# Design review: an antibody Fv against a gamma-butyrobetaine hydroxylase-like domain

The target was a gamma-butyrobetaine hydroxylase-like N-terminal domain-containing protein from Gammaproteobacteria.

Target sequence: MDAPSALRNSRSETVLRLEWADGERQALSHARLRGACPCAQCKAARLRGVIATVDPDVRLERIALQGYGVQLVFSDGHERGIYPWDYLRELGGTP

Starting heavy chain (HC) and light chain (LC), each numbered sequentially: VH: EVQLVESGGGLVKPGGSLKLSCAASGFTVGSSRMSWVRQSPEKRLEWVATILSSVGYPYYPDSVKGRFTISRDNAKNTLYLQMSSLRSDDTAIYYCTRDSKYYHYFEYWGQGTILTVSS VL: DIVVTQSPKFMSTSAGDRVSITCKARQDIPNSLNWYQQKPGQSPKLLIYRASNRFTGVPDRFTGSGSGTDFTLTISSVQSEDVADYFCQQSYQPTLTFGAGTKLELK

Computed backbone of the complex, before any changes:
């Protein structure tokens, strides 16, 4: 899965905006991204049925490119998640 | 040819639990976005769970969050819906769907399995 | 939740007629509106996705149109096999929601 043609973080709107090569656009809230973290700990918690309460005020503070995706660093100190491009595209429009 | 066959429905008392299965053929469950959609006796359709193709991320509406768990077994090419704390308004036909990968529409539907929650 | 409202609830028509079913969203949902057909005793089947695209195997007489808040499913010449319930569904954002349905009957 190729990288998006544009990736823009808005701290004031608390969204990450993506534009893909085929012209499709999406906006993912910072809280949504934090709740969908694909790191092993977050995946394990979801599989156990643990309801994780995501702070609605969480902010995406830093994005680090990883070739096949991005590492997202959040204001709550969570930085373990690397989000593949295909996963980010799939998240579009989910809560 | 895409086929989806649901099973595991039945009669359950309020507060009970039940696990639904959806056997898939003609495609790979583990690389597909899949959902459960239910239809009430009044014929109203309601989305109840989705599992994303990559990473297998599950998500739910508030009406079932905390009570229902969508999961998959890629080796068996099967999707599941574990339901608990069942209520009378969970009575419905439950359909398994294979979804559009990047959009939220339901491309193929199984025949459904019936859950009745009654005292 | 994004409420979508279908009208009419019931439609009685003659074979060969042109009919239209509308779906109205309470907010802008660009082209993220889909249509399903459920024949008596069957599961729903996808007809139209993203406002205007016919799914595989859907006859040309089914046309989706509209954008934003107002959407229409049109059947240009109703056939007897089109007797069914029709549902719209918004896919702009979860919670994913369906209209209440439209029952199409033949006279």
């Amino acid at each position: 899965m190729d990288a998006p043609s544009a990736l823009r973080n808005s701290r004031s709107e608390t969204v990450l905006r993506l534009e893909w090569a085929d012209g499709e656009r999406q906006a993912l809230s910072h809280a949504r991204l934090r709740g969908a973290c694909p790191c092993a700990q977050c995946k394990a918690a979801r599989l156990r049925g643990v309801i994780a309460t995501v702070d609605p005020d969480v902010r995406l503070e830093r994005i680090a490119l990883q070739g096949y995706g991005v590492q997202l660093v959040f204001s709550d100190g969570h930085e373990r998640g690397i989000y593949p491009w295909d996963y980010l595209r799939e998240l579009g429009g989910t809560p | 040819e895409v086929q989806l066959v649901e099973s595991g429905g039945g009669l359950v008392k309020p507060g009970g639990s039940l696990k639904l299965s959806c056997a898939a053929s003609g495609f790979t469950v583990g690389s597909s976005r899949m959902s459960w959609v239910r239809q009430s006796p009044e014929k109203r359709l309601e989305w109840v769970a989705t599992i994303l193709s990559s990473v297998g991320y599950p998500y739910y509406p508030d009406s079932v969050k905390g009570r229902f768990t969508i999961s998959r077994d890629n080796a068996k090419n099967t999707l599941y819906l574990q339901m608990s704390s069942l209520r009378s308004d969970d009575t419905a036909i439950y359909y398994c769907t294979r979804d559009s990968k990047y959009y939220h529409y339901f491309e193929y539907w199984g025949q459904g399995t019936i859950l009745t929650v009654s005292s | 939740d994004i409420v979508v409202t279908q009208s009419p609830k019931f439609m009685s028509t003659s074979a060969g007629d042109r009919v239209s079913i509308t779906c109205k969203a309470r907010q802008d949902i660009p082209n993220s509106l889909n249509w399903y057909q459920q024949k008596p005793g069957q599961s729903p089947k996808l007809l139209i996705y993203r406002a205007s695209n016919r799914f595989t195997g859907v006859p040309d007489r089914f046309t989706g149109s509209g954008s934003g808040t107002d959407f229409t499913l049109t059947i240009s010449s109703v056939q007897s096999e089109d007797v069914a319930d029709y549902f719209c569904q918004q896919s702009y954002q979860p919670t994913l929601t369906f209209g209440a349905g439209t029952k199409l009957e033949l006279k």

Every structure and every verdict on binding came from prediction, not measurement.

## The HC loops around target Glu90 and Tyr87

Step 1 changed HC Ser53 to Asn. This CDR-H2 serine had hydrogen-bonded to target Glu90 through both its backbone and its hydroxyl. The change was predicted to weaken binding greatly and was dropped. No reliable pose emerged, but the longer amide may not have fitted where a small hydroxyl did.

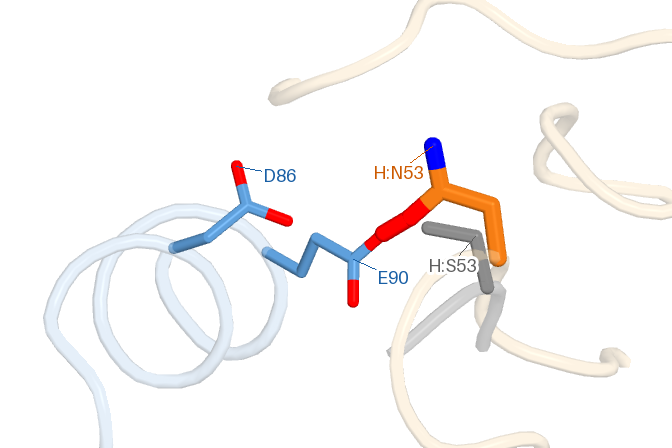
HC Ser53 to Asn, with the old side chain in gray, the new one in orange, and target Asp86 and Glu90 in blue. Only one of the repeated predictions is pictured each time, with dashes for its possible hydrogen bonds; a bond that most other predictions lack is treated as absent in the text.

Step 2 combined HC Val55 to Ile, HC Tyr59 to Trp, HC Tyr102 to Asp and LC Pro94 to Gln. HC Val55 had rested on target Pro38 and Tyr87, HC Tyr59 on target Thr94 and Pro95, and LC Pro94 on target Pro95. HC Tyr102 had covered target Asp86, Arg89 and Glu90, hydrogen-bonding to Asp86.

The set was computed to be strongly unfavorable and was discarded. The complex could not be modelled with confidence. A new carboxylate beside acidic target residues was a plausible cause, though it was never tested alone.

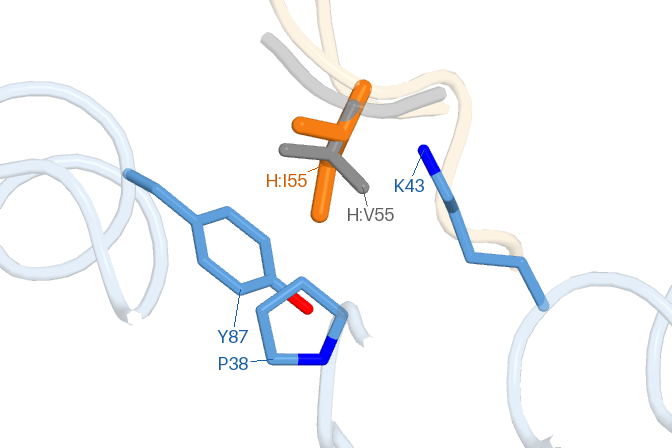
HC Val55 to Ile, overlaid on the earlier pose, with target Pro38, Lys43 and Tyr87.

Step 3 changed HC Ser53 to Leu, removing the hydroxyl that bonded to target Glu90. The variant was predicted to bind far worse, so serine stayed. Its placement was uncertain. With polar Asn and nonpolar Leu faring alike, the site probably needed small size, the hydroxyl, or both.

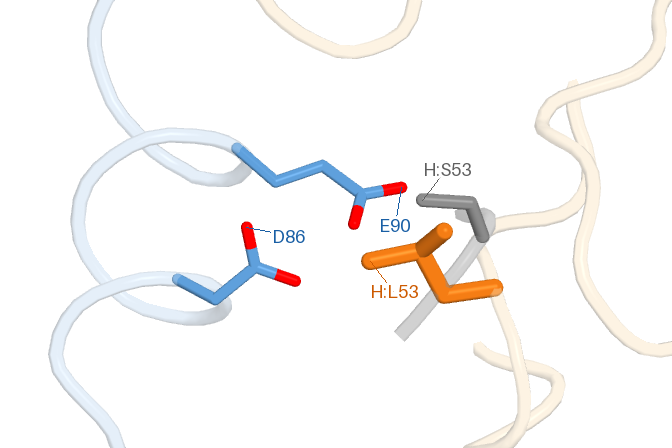
HC Ser53 to Leu beside target Asp86 and Glu90.

Step 4 changed HC Leu52 to Lys, where leucine had nestled against target Tyr87, Glu90 and Leu91. The predicted effect was sharply negative, and leucine was retained. No dependable structure resulted. Burying a charge among those side chains may have cost more than pairing with the glutamate could repay.

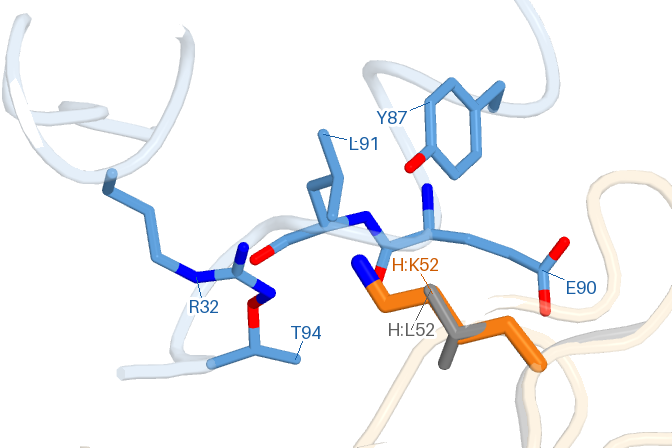
HC Leu52 to Lys, overlaid on the earlier pose, with target Tyr87, Glu90 and Leu91.

Step 5 joined HC Ser54 to Arg, HC Tyr57 to Phe, HC Tyr103 to Leu and LC Pro94 to Tyr. HC Ser54 had touched target Tyr87 and hydrogen-bonded to target Glu90. HC Tyr57 had lain across target Arg32, Ala36, Arg46 and Tyr87, hydrogen-bonding to Arg32. HC Tyr103 had hydrogen-bonded to target Glu24, and LC Pro94 had met target Pro95.

Together they were predicted to be highly deleterious, and none was kept. Without a trustworthy pose, crowding and lost hydrogen bonds remained only possible explanations.

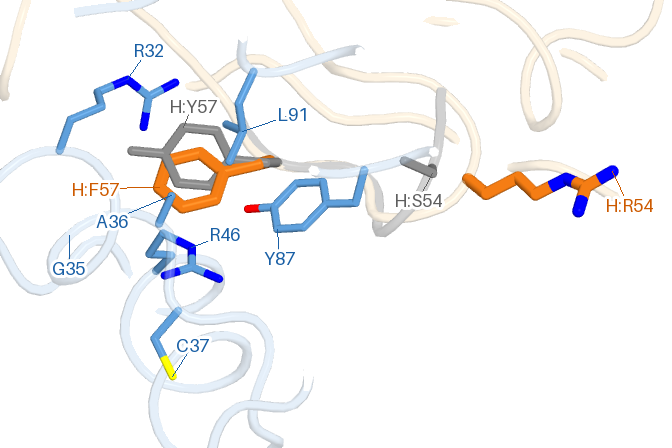
HC Tyr57 to Phe and HC Ser54 to Arg, overlaid on the earlier pose, with target Arg32, Ala36, Arg46 and Tyr87.

Step 6 changed only HC Tyr57 to Met, replacing the ring that spanned target Arg32, Ala36, Arg46 and Tyr87. This was predicted to be neutral, leaving the starting design as the running best. Methionine lost target Arg32 but kept the other contacts, suggesting that neither the ring nor its hydrogen bond was essential.

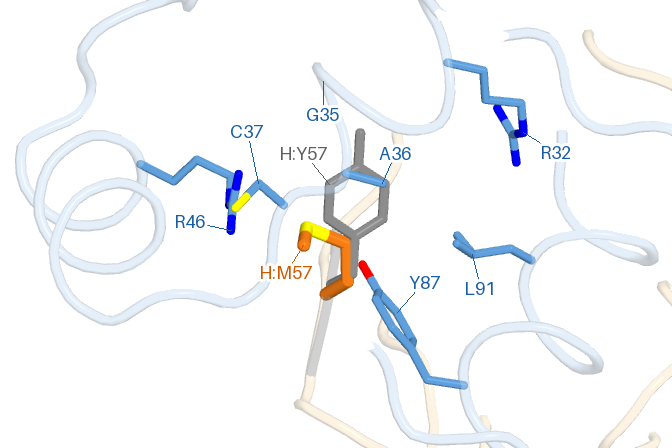
HC Tyr57 to Met among target Arg32, Ala36, Arg46 and Tyr87.

## The target's C-terminal tail and Pro38 patch

Step 7 changed LC Gln93 to Tyr at a CDR-L3 position with no persistent target contact. Predicted binding stayed about the same, and the change was set aside. The ring only grazed target Thr94, probably too lightly to matter.

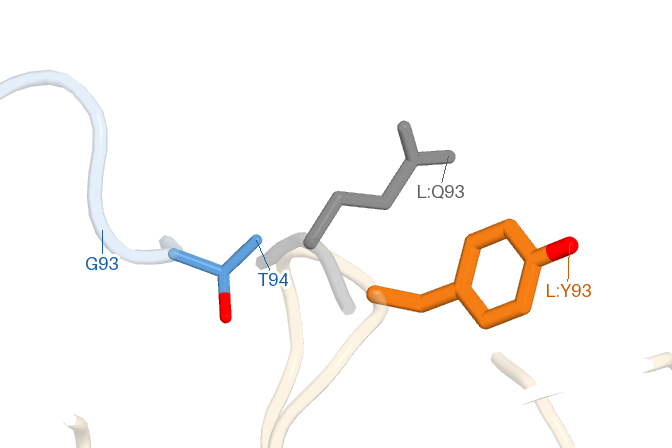
LC Gln93 to Tyr near target Gly93 and Thr94.

Step 8 changed HC Val55 to Gln, where valine had sat against target Pro38 and Tyr87. The change was predicted to strengthen binding, and this variant became the running best. Glutamine preserved those contacts, reached target Lys43 and Pro84, and hydrogen-bonded to the lysine. Its length and polar tip likely suited a nonpolar patch with a charged rim.

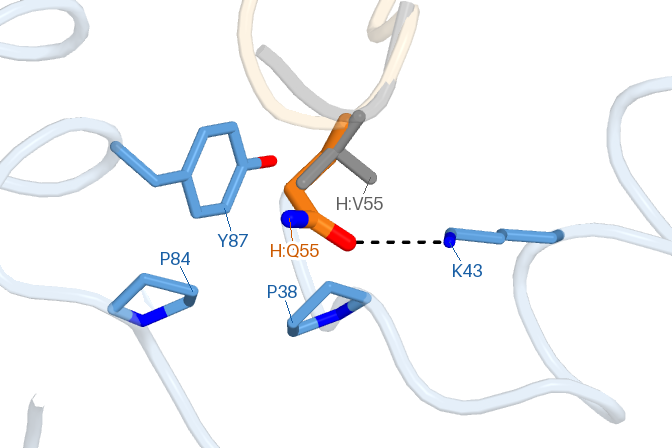
HC Val55 to Gln with target Pro38, Lys43, Pro84 and Tyr87.

Step 9 changed HC His104 to Gly in CDR-H3. In the running best, the histidine only brushed target Thr94. The predicted effect was negligible, and histidine stayed. Glycine made no lasting contact. Elsewhere, HC Arg33 lost its salt bridge and hydrogen bond with target Glu90, and HC Leu52 left target Tyr87. Meanwhile, HC Tyr59 gained a hydrogen bond to target Arg32, and HC Lys101 met target Glu90. These shifts may have cancelled out.

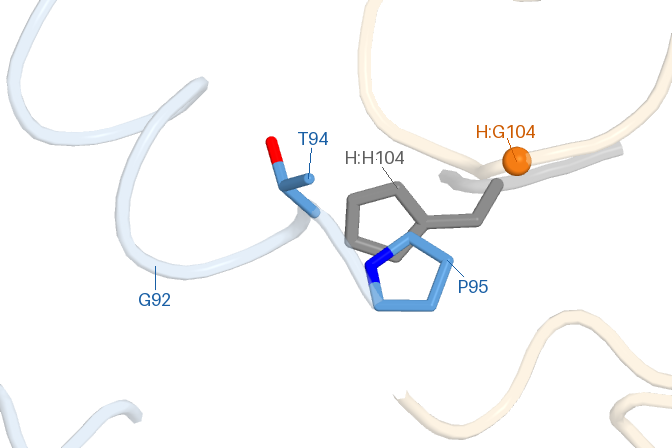
HC His104 to Gly near target Gly92, Thr94 and Pro95.

Step 10 changed LC Tyr92 to Phe, where tyrosine had skimmed target Gly93. The variant was predicted to bind about equally well and was not adopted. Phenylalanine found no stable partner, and HC Leu52 again left target Tyr87. Neither lost contact appeared to contribute much.

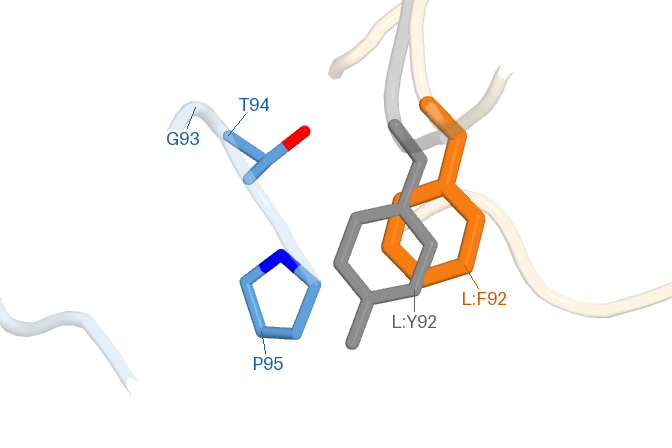
LC Tyr92 to Phe near target Gly93, Thr94 and Pro95.

## CDR-L3 and the surface around target Arg32

Step 11 changed LC Pro94 to Asp. By then, the proline leaned on target Thr94. The change was computed to be favorable and joined HC Gln55 in the running best. Aspartate formed a salt bridge with target Arg32, while HC Tyr57 gained contact with target Leu91 and HC Lys101 with target Glu90. Pairing an acid with the arginine was the likeliest source of the gain.

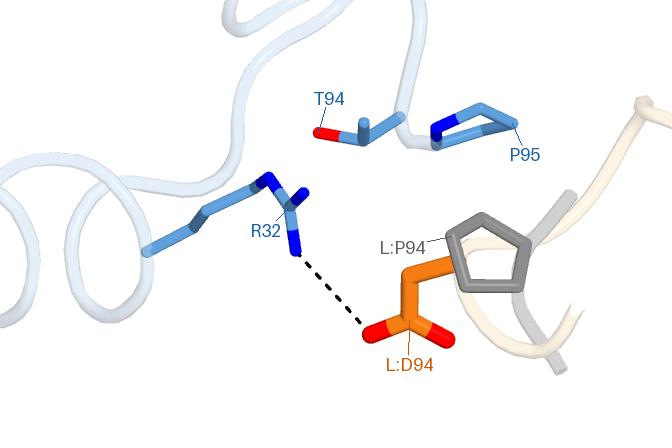
LC Pro94 to Asp with target Arg32, Thr94 and Pro95.

Step 12 combined HC Tyr57 to Pro, HC Tyr103 to Thr, HC His104 to Gly and LC Leu96 to Thr. HC Tyr57 had covered target Ala36, Arg46, Tyr87 and Leu91. HC Tyr103 had touched target Glu24 and hydrogen-bonded to target Arg89. HC His104 had lightly met target Glu90 and Gly93, and LC Leu96 had lacked a consistent contact.

The combination was predicted to be beneficial and became the running best. The pose shifted. LC Thr96 settled against target Pro95 and hydrogen-bonded to its backbone through both main chain and side chain, while framework residue HC Trp47 also reached that proline. HC Thr103 hydrogen-bonded to target Glu24, HC Pro57 kept target Ala36 and Arg46, and HC Gly104 grazed the tail.

The hydroxyls of HC Ser53 and Ser54 regained bonds to target Glu90, whereas HC Gln55 lost its packing against target Pro38, Lys43 and Pro84. Smaller side chains may have let the tail settle between HC and LC, but no single change could be credited.

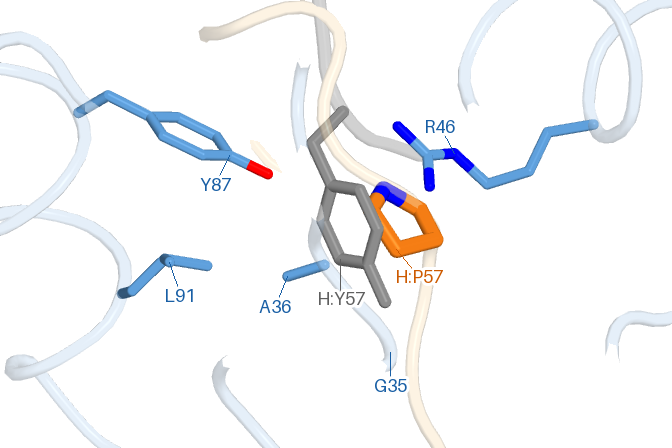
HC Tyr57 to Pro with target Ala36, Arg46, Tyr87 and Leu91.

## CDR-H2 at target Glu90 and CDR-L3 along the target strand

Step 13 tried HC Leu52 to Lys in the shifted pose, where leucine rested only on target Glu90. It was again predicted to weaken binding severely and was rejected. No credible pose was found. The repeat suggested that lysine was poorly accommodated in either arrangement, despite the neighbouring acid.

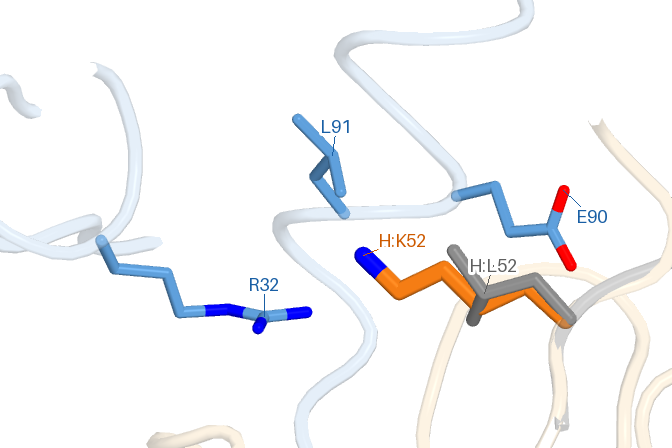
HC Leu52 to Lys, overlaid on the earlier pose, with target Arg32, Glu90 and Leu91.

Step 14 combined HC Ser53 to Arg, LC Gln89 to Phe, LC Gln93 to Asn and LC Asp94 to Tyr. HC Ser53 had hydrogen-bonded to target Glu90, LC Gln89 had brushed target Pro95, and LC Gln93 had contacted target Ala27. LC Asp94 had hydrogen-bonded to target Ser29 and Thr94 and lain against target Arg32.

The predicted effect was strongly negative, so the running best stood. HC Arg53 formed salt bridges with target Asp86 and Glu90, but HC Lys101 lost its hold on both. LC Tyr94 lay on target Leu28, Ser29, Arg32 and Thr94 without hydrogen bonds, and LC Phe89 and Asn93 made no regular contact. HC Tyr59 left target Pro95, while LC Tyr92 gained a hydrogen bond to target Arg17. The new arginine may merely have displaced the lysine while the aspartate's bonds were lost, though the causes could not be separated.

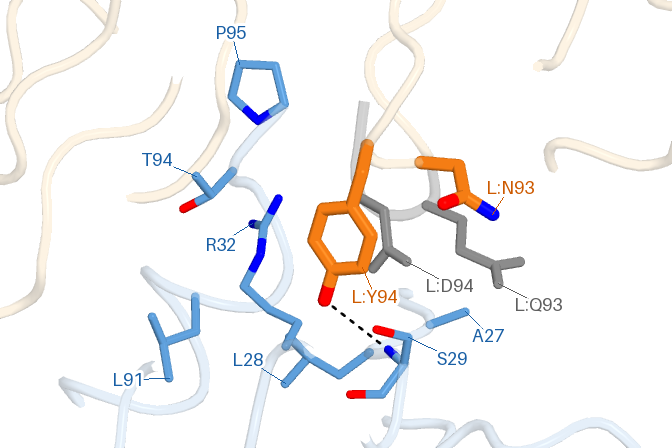
LC Asp94 to Tyr and LC Gln93 to Asn with target Ala27, Leu28, Ser29, Arg32 and Thr94.

Step 15 changed HC Ser54 to Tyr. The serine had touched target Tyr87 and hydrogen-bonded to target Glu90. The change was predicted to be neutral and was not carried forward. Tyrosine only skimmed the glutamate, but HC Gln55 gained contact with target Tyr87, and the LC Asp94 backbone bonded to target Arg32, perhaps compensating.

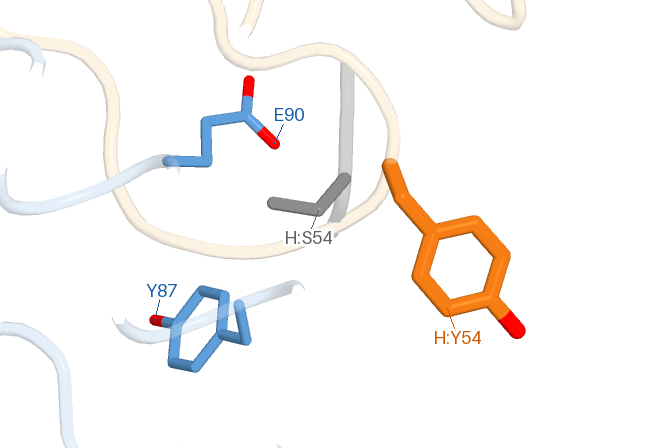
HC Ser54 to Tyr beside target Tyr87 and Glu90.

## The interface as a whole

The overall best design came from step 12 and was predicted to bind far better than the start. It carried HC Gln55, Pro57, Thr103 and Gly104, with LC Asp94 and Thr96.

Final sequences: VH: EVQLVESGGGLVKPGGSLKLSCAASGFTVGSSRMSWVRQSPEKRLEWVATILSSQGPPYYPDSVKGRFTISRDNAKNTLYLQMSSLRSDDTAIYYCTRDSKYTGYFEYWGQGTILTVSS VL: DIVVTQSPKFMSTSAGDRVSITCKARQDIPNSLNWYQQKPGQSPKLLIYRASNRFTGVPDRFTGSGSGTDFTLTISSVQSEDVADYFCQQSYQDTTTFGAGTKLELK

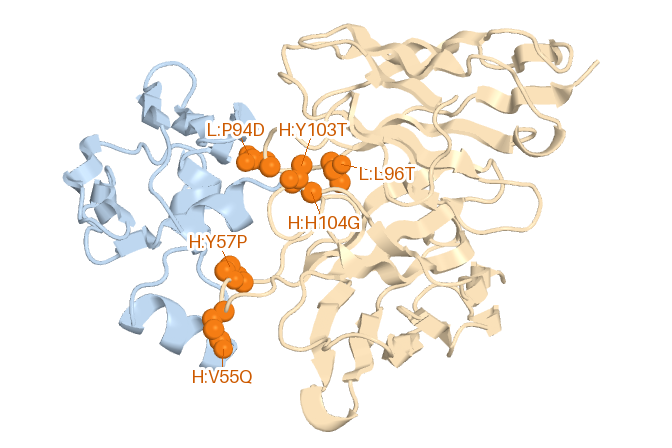
The final complex, with the target in pale blue, the binder in pale orange and side chains that differ from the start as orange spheres.

The predictions favored a binder anchored around target Glu90 and Asp86, with a small hydroxyl at HC position 53 and a nonpolar side chain at HC position 52. Basic HC Lys101 and aromatic HC Tyr102 covered the same acidic patch, though neither was tested alone. They also favored a longer polar residue at HC position 55 and an acid at LC position 94, near target Arg32 and Ser29. Smaller residues at HC positions 57, 103 and 104, with LC Thr96 holding target Pro95, were favored as a group.

HC position 54 and LC positions 92 and 93 tolerated single aromatic replacements without predicted gain. The clearest things to avoid were lysine at HC position 52 and larger side chains at HC position 53.